# A nanobody against a Vibrio vulnificus recombinase: one interface, question by question

What stands out at this site? A cysteine on a helix of the target, with a methionine one turn away, gives a binder a small greasy surface amid many charged side chains. The target is a recombinase family protein from Vibrio vulnificus, and the sequence shown may be only one domain of it. The binder is a nanobody.

Every structure and outcome here is a model's prediction, not a laboratory result, and whether any of these designs really binds is unknown.

Target sequence: MKLGLIADDRDRDIQMRALCPVCDEVVVGDMTLLLSRLSPSDVVLVWRIDKLGRSLDELSKRIKDVHSAGAEVRFLHEHVSSRDLEVSQLIEVMRKLEV

Starting nanobody: QVQLQESGGGLVQPGGSLRLSCAASGFTVRNSNVGWFRQAPGKEREFVAASYSDYGVTNYADSVKGRFTISTDNAKNTVYLQMNSLNSGDTAVYYCAANNGRIIPVRGSGDYAYWGQGTQVTVSS

This is the structural model for those sequences.
Amino acid sequence: MKLGLIADDRDRDIQMRALCPVCDEVVVGDMTLLLSRLSPSDVVLVWRIDKLGRSLDELSKRIKDVHSAGAEVRFLHEHVSSRDLEVSQLIEVMRKLEV
Amino acid sequence: QVQLQESGGGLVQPGGSLRLSCAASGFTVRNSNVGWFRQAPGKEREFVAASYSDYGVTNYADSVKGRFTISTDNAKNTVYLQMNSLNSGDTAVYYCAANNGRIIPVRGSGDYAYWGQGTQVTVSS
């Protein structure tokens, strides 16, 4: 199953538009609810890396939780899987978003 | 309490148009995800279109893209399906369905909590 996750922020409409064509369902802003629906080999689709979390700690934890469920995250904007990401790439994304 | 009522079905010639209505009571369509499904005799129910009004997003099955348009009248608490360029493959009972939870169903009917009774659309020459 392909599950979309969108951040409930000012970009929620853009995220829904990007995810709607490619997902079976979409969860809004509730990582706990998303994790409760995951099965092994499911794919979590997220529009952009920064929409999965707002900090390195949050990103790292959420990716780990998805992997622990036997699933992976795919980021549509960056065209990358969470299994192929390195910590340095996450740091760079967070650096570009911070002031 | 929650009720969905479809109307506007009927008999139409190929190439013709129909407008289906789904009048809702007991919830507000503006805050809900509303979908249209159809079922032809001997076939499984299939997704047609959905409106995610809170996001300003619509989604369509490939077989109806460019021919069907979903829209909403919030003042009347009603969702419409405008069906143009109809062909025999569009003959079915059309159902509207709704959900207002944190899980937004996109293609699966299982996450829609409320269903109408259906309206028949028949396309024949």

Residues are numbered sequentially along each chain. The cysteine is target Cys20 and the methionine is target Met16. In the starting model, the nanobody's CDR2 lies against their helix, while its CDR3 runs beside the target strand holding Glu25, Val26, Val27 and Val28. Each step below tests a replacement on the incumbent, the best design so far.

## N100V

Q: Binder Asn100 sits in CDR3 and has no steady contact with the target. What happens when valine takes its place?

A: The replacement is predicted to be damaging, so the starting design stays the incumbent. The model no longer settles on a reliable placement for the binder. Since Asn100 touches nothing steadily, the contacts do not explain the result.

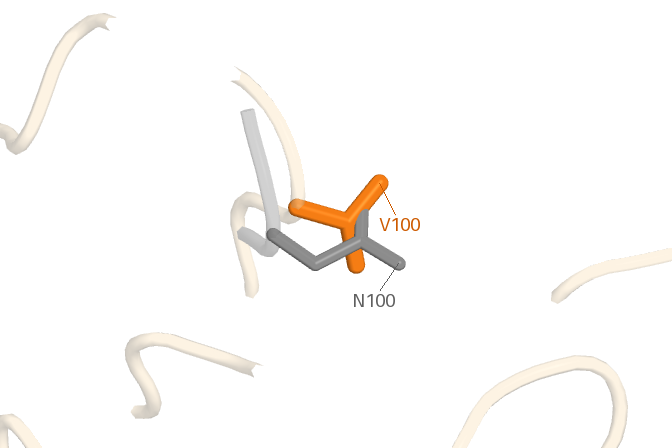
Close-up of N100V, with the old side chain in gray and the new one in orange; no target residue is close enough to be drawn. In every panel, a dashed line is a polar contact in that particular model; the text counts only contacts that most of the models share.

## Y112F

Q: Binder Tyr112, late in CDR3, also lacks a steady target contact. Does it matter if phenylalanine removes its hydroxyl group?

A: Hardly: the change is predicted to be tolerated, and the incumbent is kept. Phe112 has no steady target contact either. The ring remains and only a polar group goes, which probably accounts for the small effect.

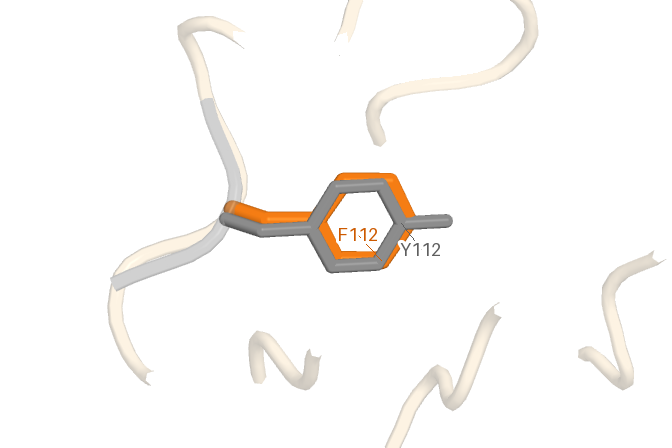
Close-up of Y112F; no target residue is close enough to be drawn.

## I104T

Q: Binder Ile104, in the middle of CDR3, rests against target Met16, Val26 and Val28, and its backbone pairs with that of Val26. Can threonine do the same job?

A: Threonine is predicted to be damaging here, and the incumbent stands. No trustworthy placement emerges, so there are no new contacts to read. A likely reason is that threonine is smaller and more polar than isoleucine, a poorer match for greasy neighbors.

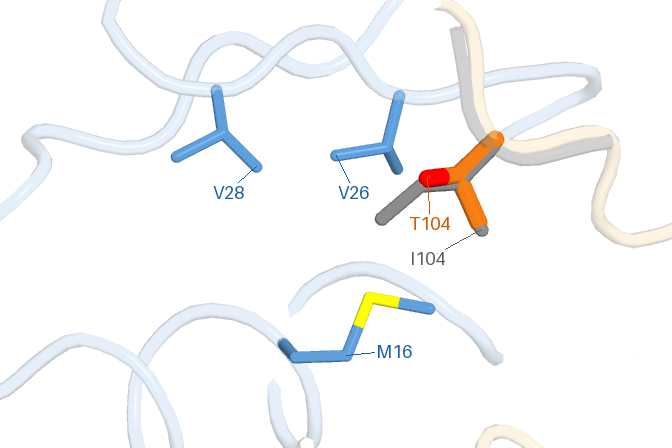
Close-up of I104T beside target Met16, Val26 and Val28.

## Y55R

Q: Binder Tyr55, in CDR2, lies against target Ile6, Arg12 and Met16. What if it becomes arginine?

A: This step, too, is predicted to be damaging, and the design is not carried forward. The binder's position becomes uncertain in the model. Arginine brings a positive charge close to target Arg12, so repulsion between like charges may contribute, along with the loss of the aromatic ring.

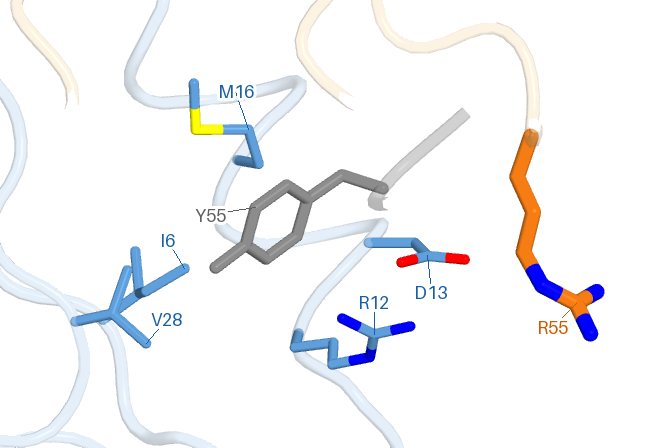
Close-up of Y55R, with the variant laid onto the earlier design's pose, near target Ile6, Arg12, Asp13, Met16 and Val28.

## V106I

Q: Binder Val106, in CDR3, touches target Cys20, Asp24 and Glu25, and shares a backbone-to-backbone hydrogen bond with Asp24. Is there any use for one more carbon?

A: Apparently so. Isoleucine is predicted to be advantageous, and the design carrying it becomes the incumbent. Ile106 keeps the earlier contacts and the backbone bond, and adds target Cys23 and Val26. The larger greasy side chain probably covers more of the surface.

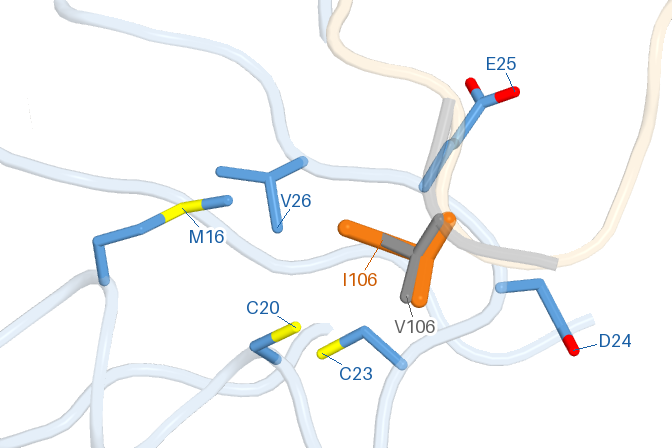
Close-up of V106I among target Met16, Cys20, Cys23, Asp24, Glu25 and Val26.

## I104Y

Q: Back at binder Ile104, which now contacts target Met16 and Val28 and keeps its backbone bond to Val26: would a large aromatic residue, tyrosine, serve?

A: Tyrosine is predicted to be severely damaging, and the incumbent is unchanged. The model again finds no dependable placement. Tyrosine is much bulkier than isoleucine and carries a hydroxyl group, so it may simply not fit here.

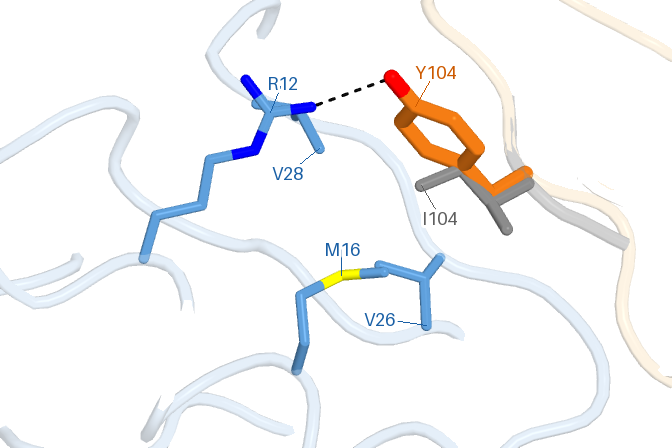
Close-up of I104Y near target Arg12, Met16, Val26 and Val28.

## D111P

Q: Binder Asp111, near the end of CDR3, has mixed company: a salt bridge with target Arg37, but also target Glu25, of the same charge, close by. What does proline change?

A: Proline is predicted to be advantageous, and it joins Ile106 in the new incumbent. Pro111 now rests against Glu25, and the salt bridge is gone. Relief from the repulsion between two acids probably outweighs that lost attraction.

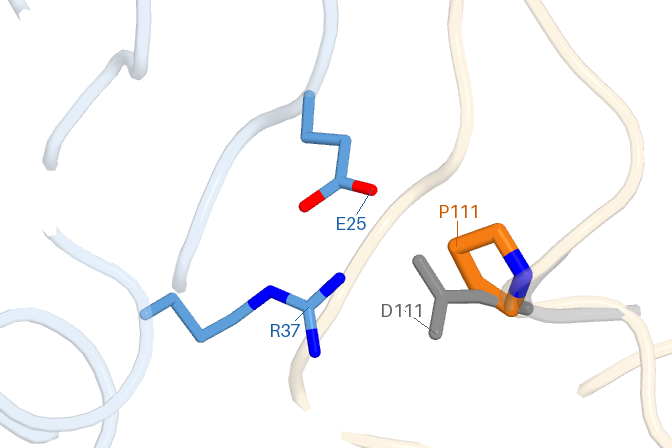
Close-up of D111P beside target Glu25 and Arg37.

## R107S

Q: Binder Arg107, in CDR3, reaches the backbone of target Pro21 and Cys23 with its side chain, while its own backbone bonds to that of Asp24. How much is lost with serine?

A: Little, it seems: the replacement is predicted to be tolerated, though it is not carried forward. Ser107 makes only marginal contact with Asp24. Elsewhere, binder Arg102 gains contact with target Asp30, which may offset some of the loss.

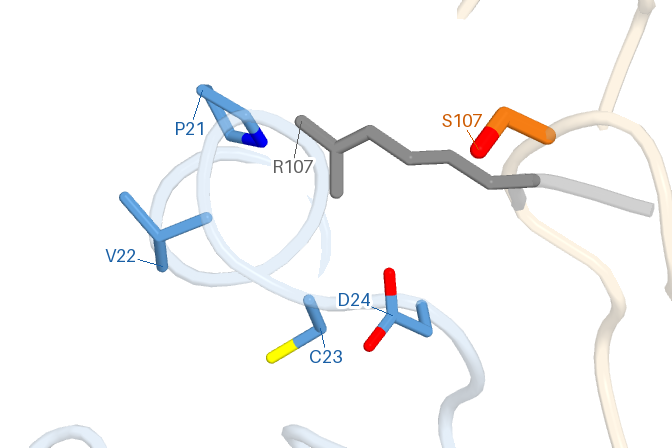
Close-up of R107S near target Pro21, Val22, Cys23 and Asp24.

## Y52W

Q: Binder Tyr52, in CDR2, sits against target Met16. Can the larger aromatic tryptophan take over?

A: Tryptophan is predicted to be severely damaging, and the incumbent remains. Trp52 has no steady target contact. Other contacts vanish as well: the bond from binder Asp54's backbone to Arg12, Val57's contact with Arg17, and the bond from Arg102's side chain to the backbone of Val28. Tryptophan's extra bulk may disturb the fit.

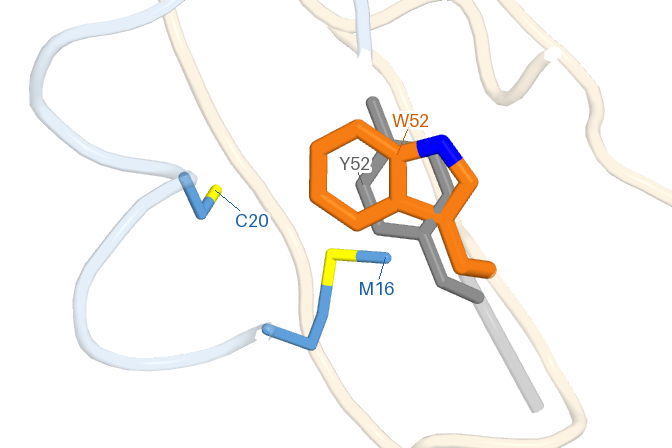
Close-up of Y52W near target Met16 and Cys20.

## I104N

Q: Binder Ile104 again touches target Met16, Val26 and Val28, with its backbone bonded to Val26. What does asparagine, a polar side chain, do there?

A: It is predicted to be severely damaging, and nothing is carried forward. The model cannot place the binder with confidence. Asparagine's polar amide is probably a poor partner for methionine and valine.

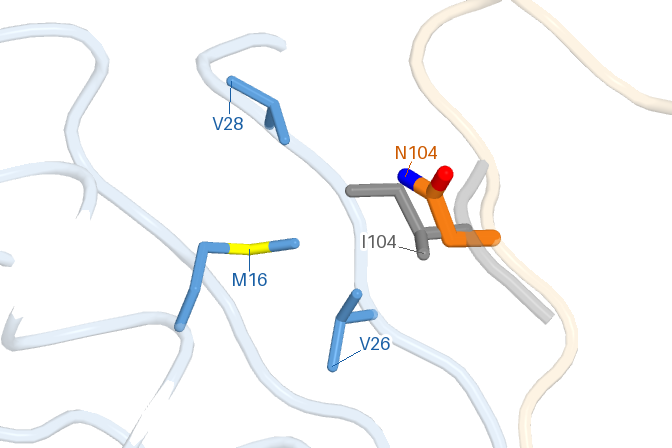
Close-up of I104N beside target Met16, Val26 and Val28.

## I104S

Q: The same binder residue, with the same contacts to target Met16, Val26 and Val28, now becomes serine. Is a small polar side chain any easier to accept?

A: No; a large loss appears here too, with serine predicted to be damaging. The incumbent holds, and the variant has no reliable placement. Serine offers little greasy surface, which likely leaves these target residues poorly covered.

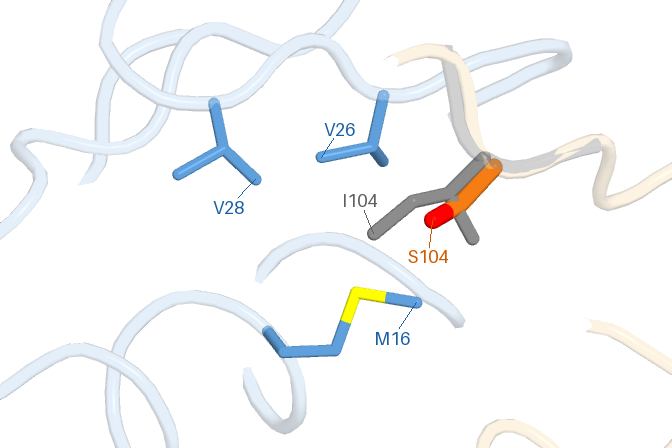
Close-up of I104S beside target Met16, Val26 and Val28.

## I106T

Q: Binder Ile106 touches target Cys20, Cys23, Asp24, Glu25 and Val26, and its backbone bonds to that of Asp24. Could threonine trade greasy contact for hydrogen bonds?

A: The trade is predicted to be tolerated, but isoleucine stays in the incumbent. Thr106 keeps Cys20, Val26 and the backbone bond, while its side chain hydrogen-bonds to the backbone of Cys23, Asp24 and Glu25. Contacts shift elsewhere in both directions. New polar bonds plausibly compensate for lost greasy contact.

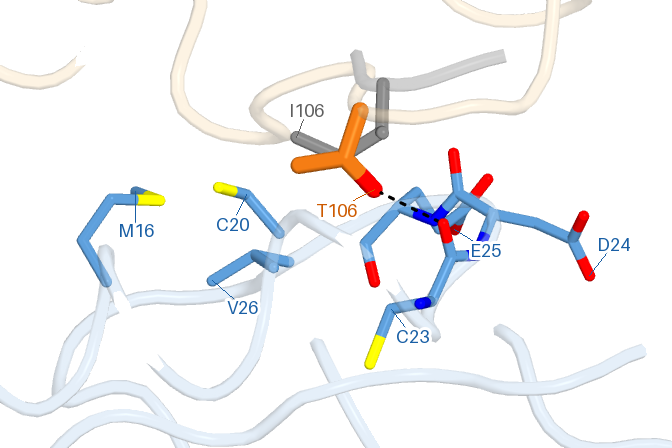
Close-up of I106T among target Met16, Cys20, Cys23, Asp24, Glu25 and Val26.

## G108N and P111G

Q: Two CDR3 replacements arrive together. Binder Gly108 has no steady target contact, and Pro111 rests against target Glu25. What do asparagine at 108 and glycine at 111 do as a pair?

A: The pair is predicted to be advantageous and becomes the incumbent. Asn108 now touches target Met1 and hydrogen-bonds to Glu25, while Gly111 only grazes Glu25 and Arg37. In CDR2, Tyr55 gains Asp13 and a bond from its backbone to Arg17. Asn108's new polar contact may help, but neither replacement is tested alone, so the credit cannot be divided.

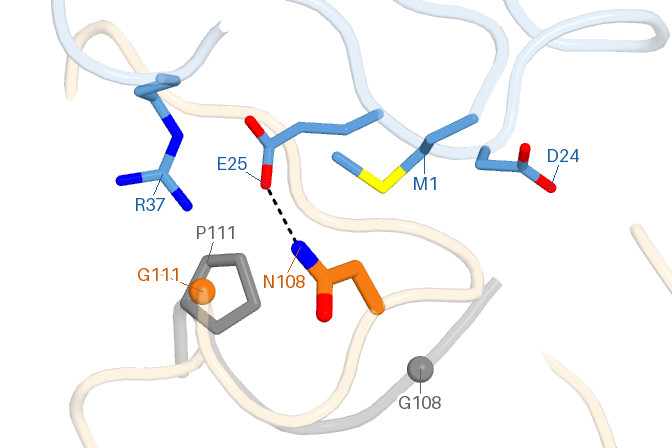
Close-up of G108N and P111G near target Met1, Asp24, Glu25 and Arg37.

## Y52I and R102L

Q: Binder Tyr52 contacts target Met16. Binder Arg102, in CDR3, contacts Asp30, and both its side chain and its backbone bond to the backbone of Val28. What if they become isoleucine and leucine?

A: Together they are predicted to be damaging, and the incumbent stays. Ile52 moves to Cys20. Leu102 keeps the backbone pairing and touches Val28 and Asp30, but it cannot make the side-chain hydrogen bond. That loss may matter, though the pair does not show which replacement is responsible.

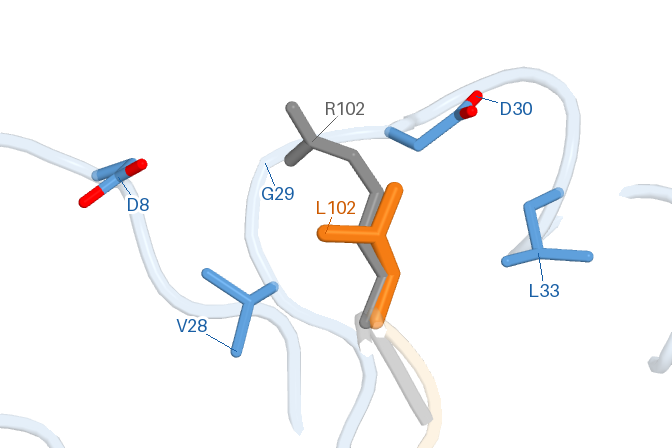
Close-up of R102L near target Asp8, Val28, Gly29, Asp30 and Leu33.

## S32A and R102L

Q: Leucine at binder 102 returns, this time with alanine at Ser32, a CDR1 residue without steady target contact. Arg102 starts from the same contacts with Val28 and Asp30. Does the new partner change the picture?

A: This pair is predicted to be severely damaging and is set aside. Ala32 still has no steady contact. Leu102 keeps its backbone bond to Val28 but turns to Leu33, and Tyr55 loses both Asp13 and its backbone bond to Arg17. Losing arginine's charge and polar bond is a plausible cause, but the pair alone cannot prove it.

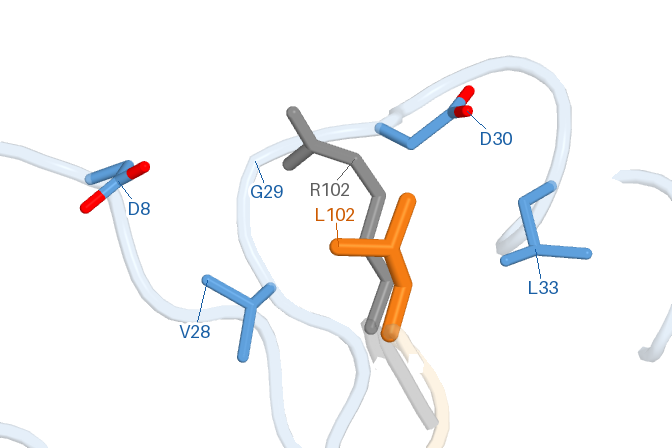
Close-up of R102L near target Asp8, Val28, Gly29, Asp30 and Leu33.

## R102F and P105H

Q: Binder Arg102, with its bonds to Val28 and contact with Asp30, becomes phenylalanine, while Pro105, which only skims target Asp24 and Glu25, becomes histidine. Can an aromatic ring stand in for arginine?

A: The combination is predicted to be severely damaging, leaving the incumbent in place. The binder has no dependable placement. Phenylalanine lacks arginine's charge and hydrogen-bonding ability, which may contribute, but the share due to histidine is unknown.

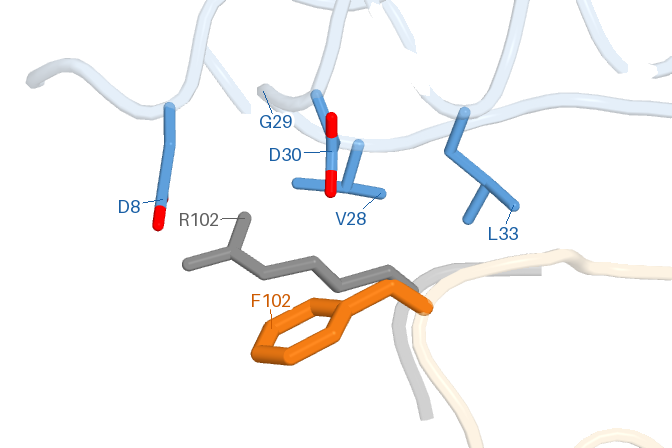
Close-up of R102F near target Asp8, Val28, Gly29, Asp30 and Leu33.

## R102L

Q: What does leucine do at binder 102 by itself, replacing an arginine that bonds to the backbone of Val28 and touches Asp30?

A: Alone, it is predicted to be severely damaging, and the incumbent is retained. Leu102 keeps the backbone pairing but contacts Leu33 instead of Asp30, and Tyr55 again loses Asp13 and its bond to Arg17. So leucine is enough to cause a large loss without any partner, probably because it has neither charge nor a polar group to offer.

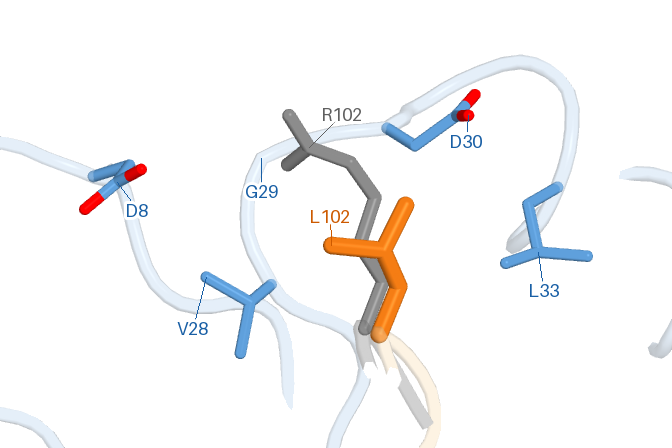
Close-up of R102L near target Asp8, Val28, Gly29, Asp30 and Leu33.

## The overall best design

The best design is the one formed by G108N and P111G on top of V106I. Compared with the start, it carries Ile106, Asn108 and Gly111, and it is predicted to be far more advantageous overall.

Final nanobody: QVQLQESGGGLVQPGGSLRLSCAASGFTVRNSNVGWFRQAPGKEREFVAASYSDYGVTNYADSVKGRFTISTDNAKNTVYLQMNSLNSGDTAVYYCAANNGRIIPIRNSGGYAYWGQGTQVTVSS

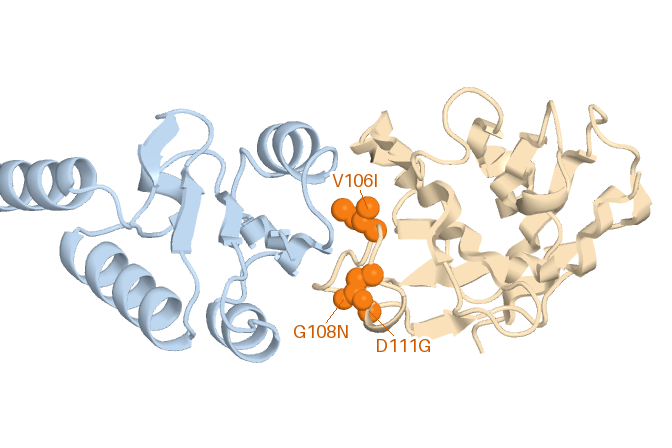
The whole final complex, with the target in pale blue, the binder in pale orange, and the side chains that differ from the start as orange spheres.

## What this target wants from a binder

Q: Which binder positions carry the interface, and what does each need?

A: The predictions favor isoleucine at 104, against target Met16, Val26 and Val28; threonine, serine, asparagine and tyrosine all fare worse. They favor arginine at 102, whose side chain bonds to the backbone of Val28 near acidic Asp30. At 106, isoleucine improves on valine, while threonine is tolerated. In CDR2, tyrosine is favored over arginine at 55 and over tryptophan at 52; isoleucine at 52 is seen only alongside R102L, so its own effect is unclear.

Q: What is best avoided?

A: An acid at 111 looks unhelpful beside Glu25, since proline improves on it. Glycine at 111 and asparagine at 108 do well together, but their separate worth is unknown. Extra positive charge near Arg12, polar side chains at 104 and greasy ones at 102 are all disfavored. Positions 107 and 112 seem more forgiving, at least toward serine and phenylalanine respectively. Position 100 is a caution: valine is disfavored there, although the contacts give no reason.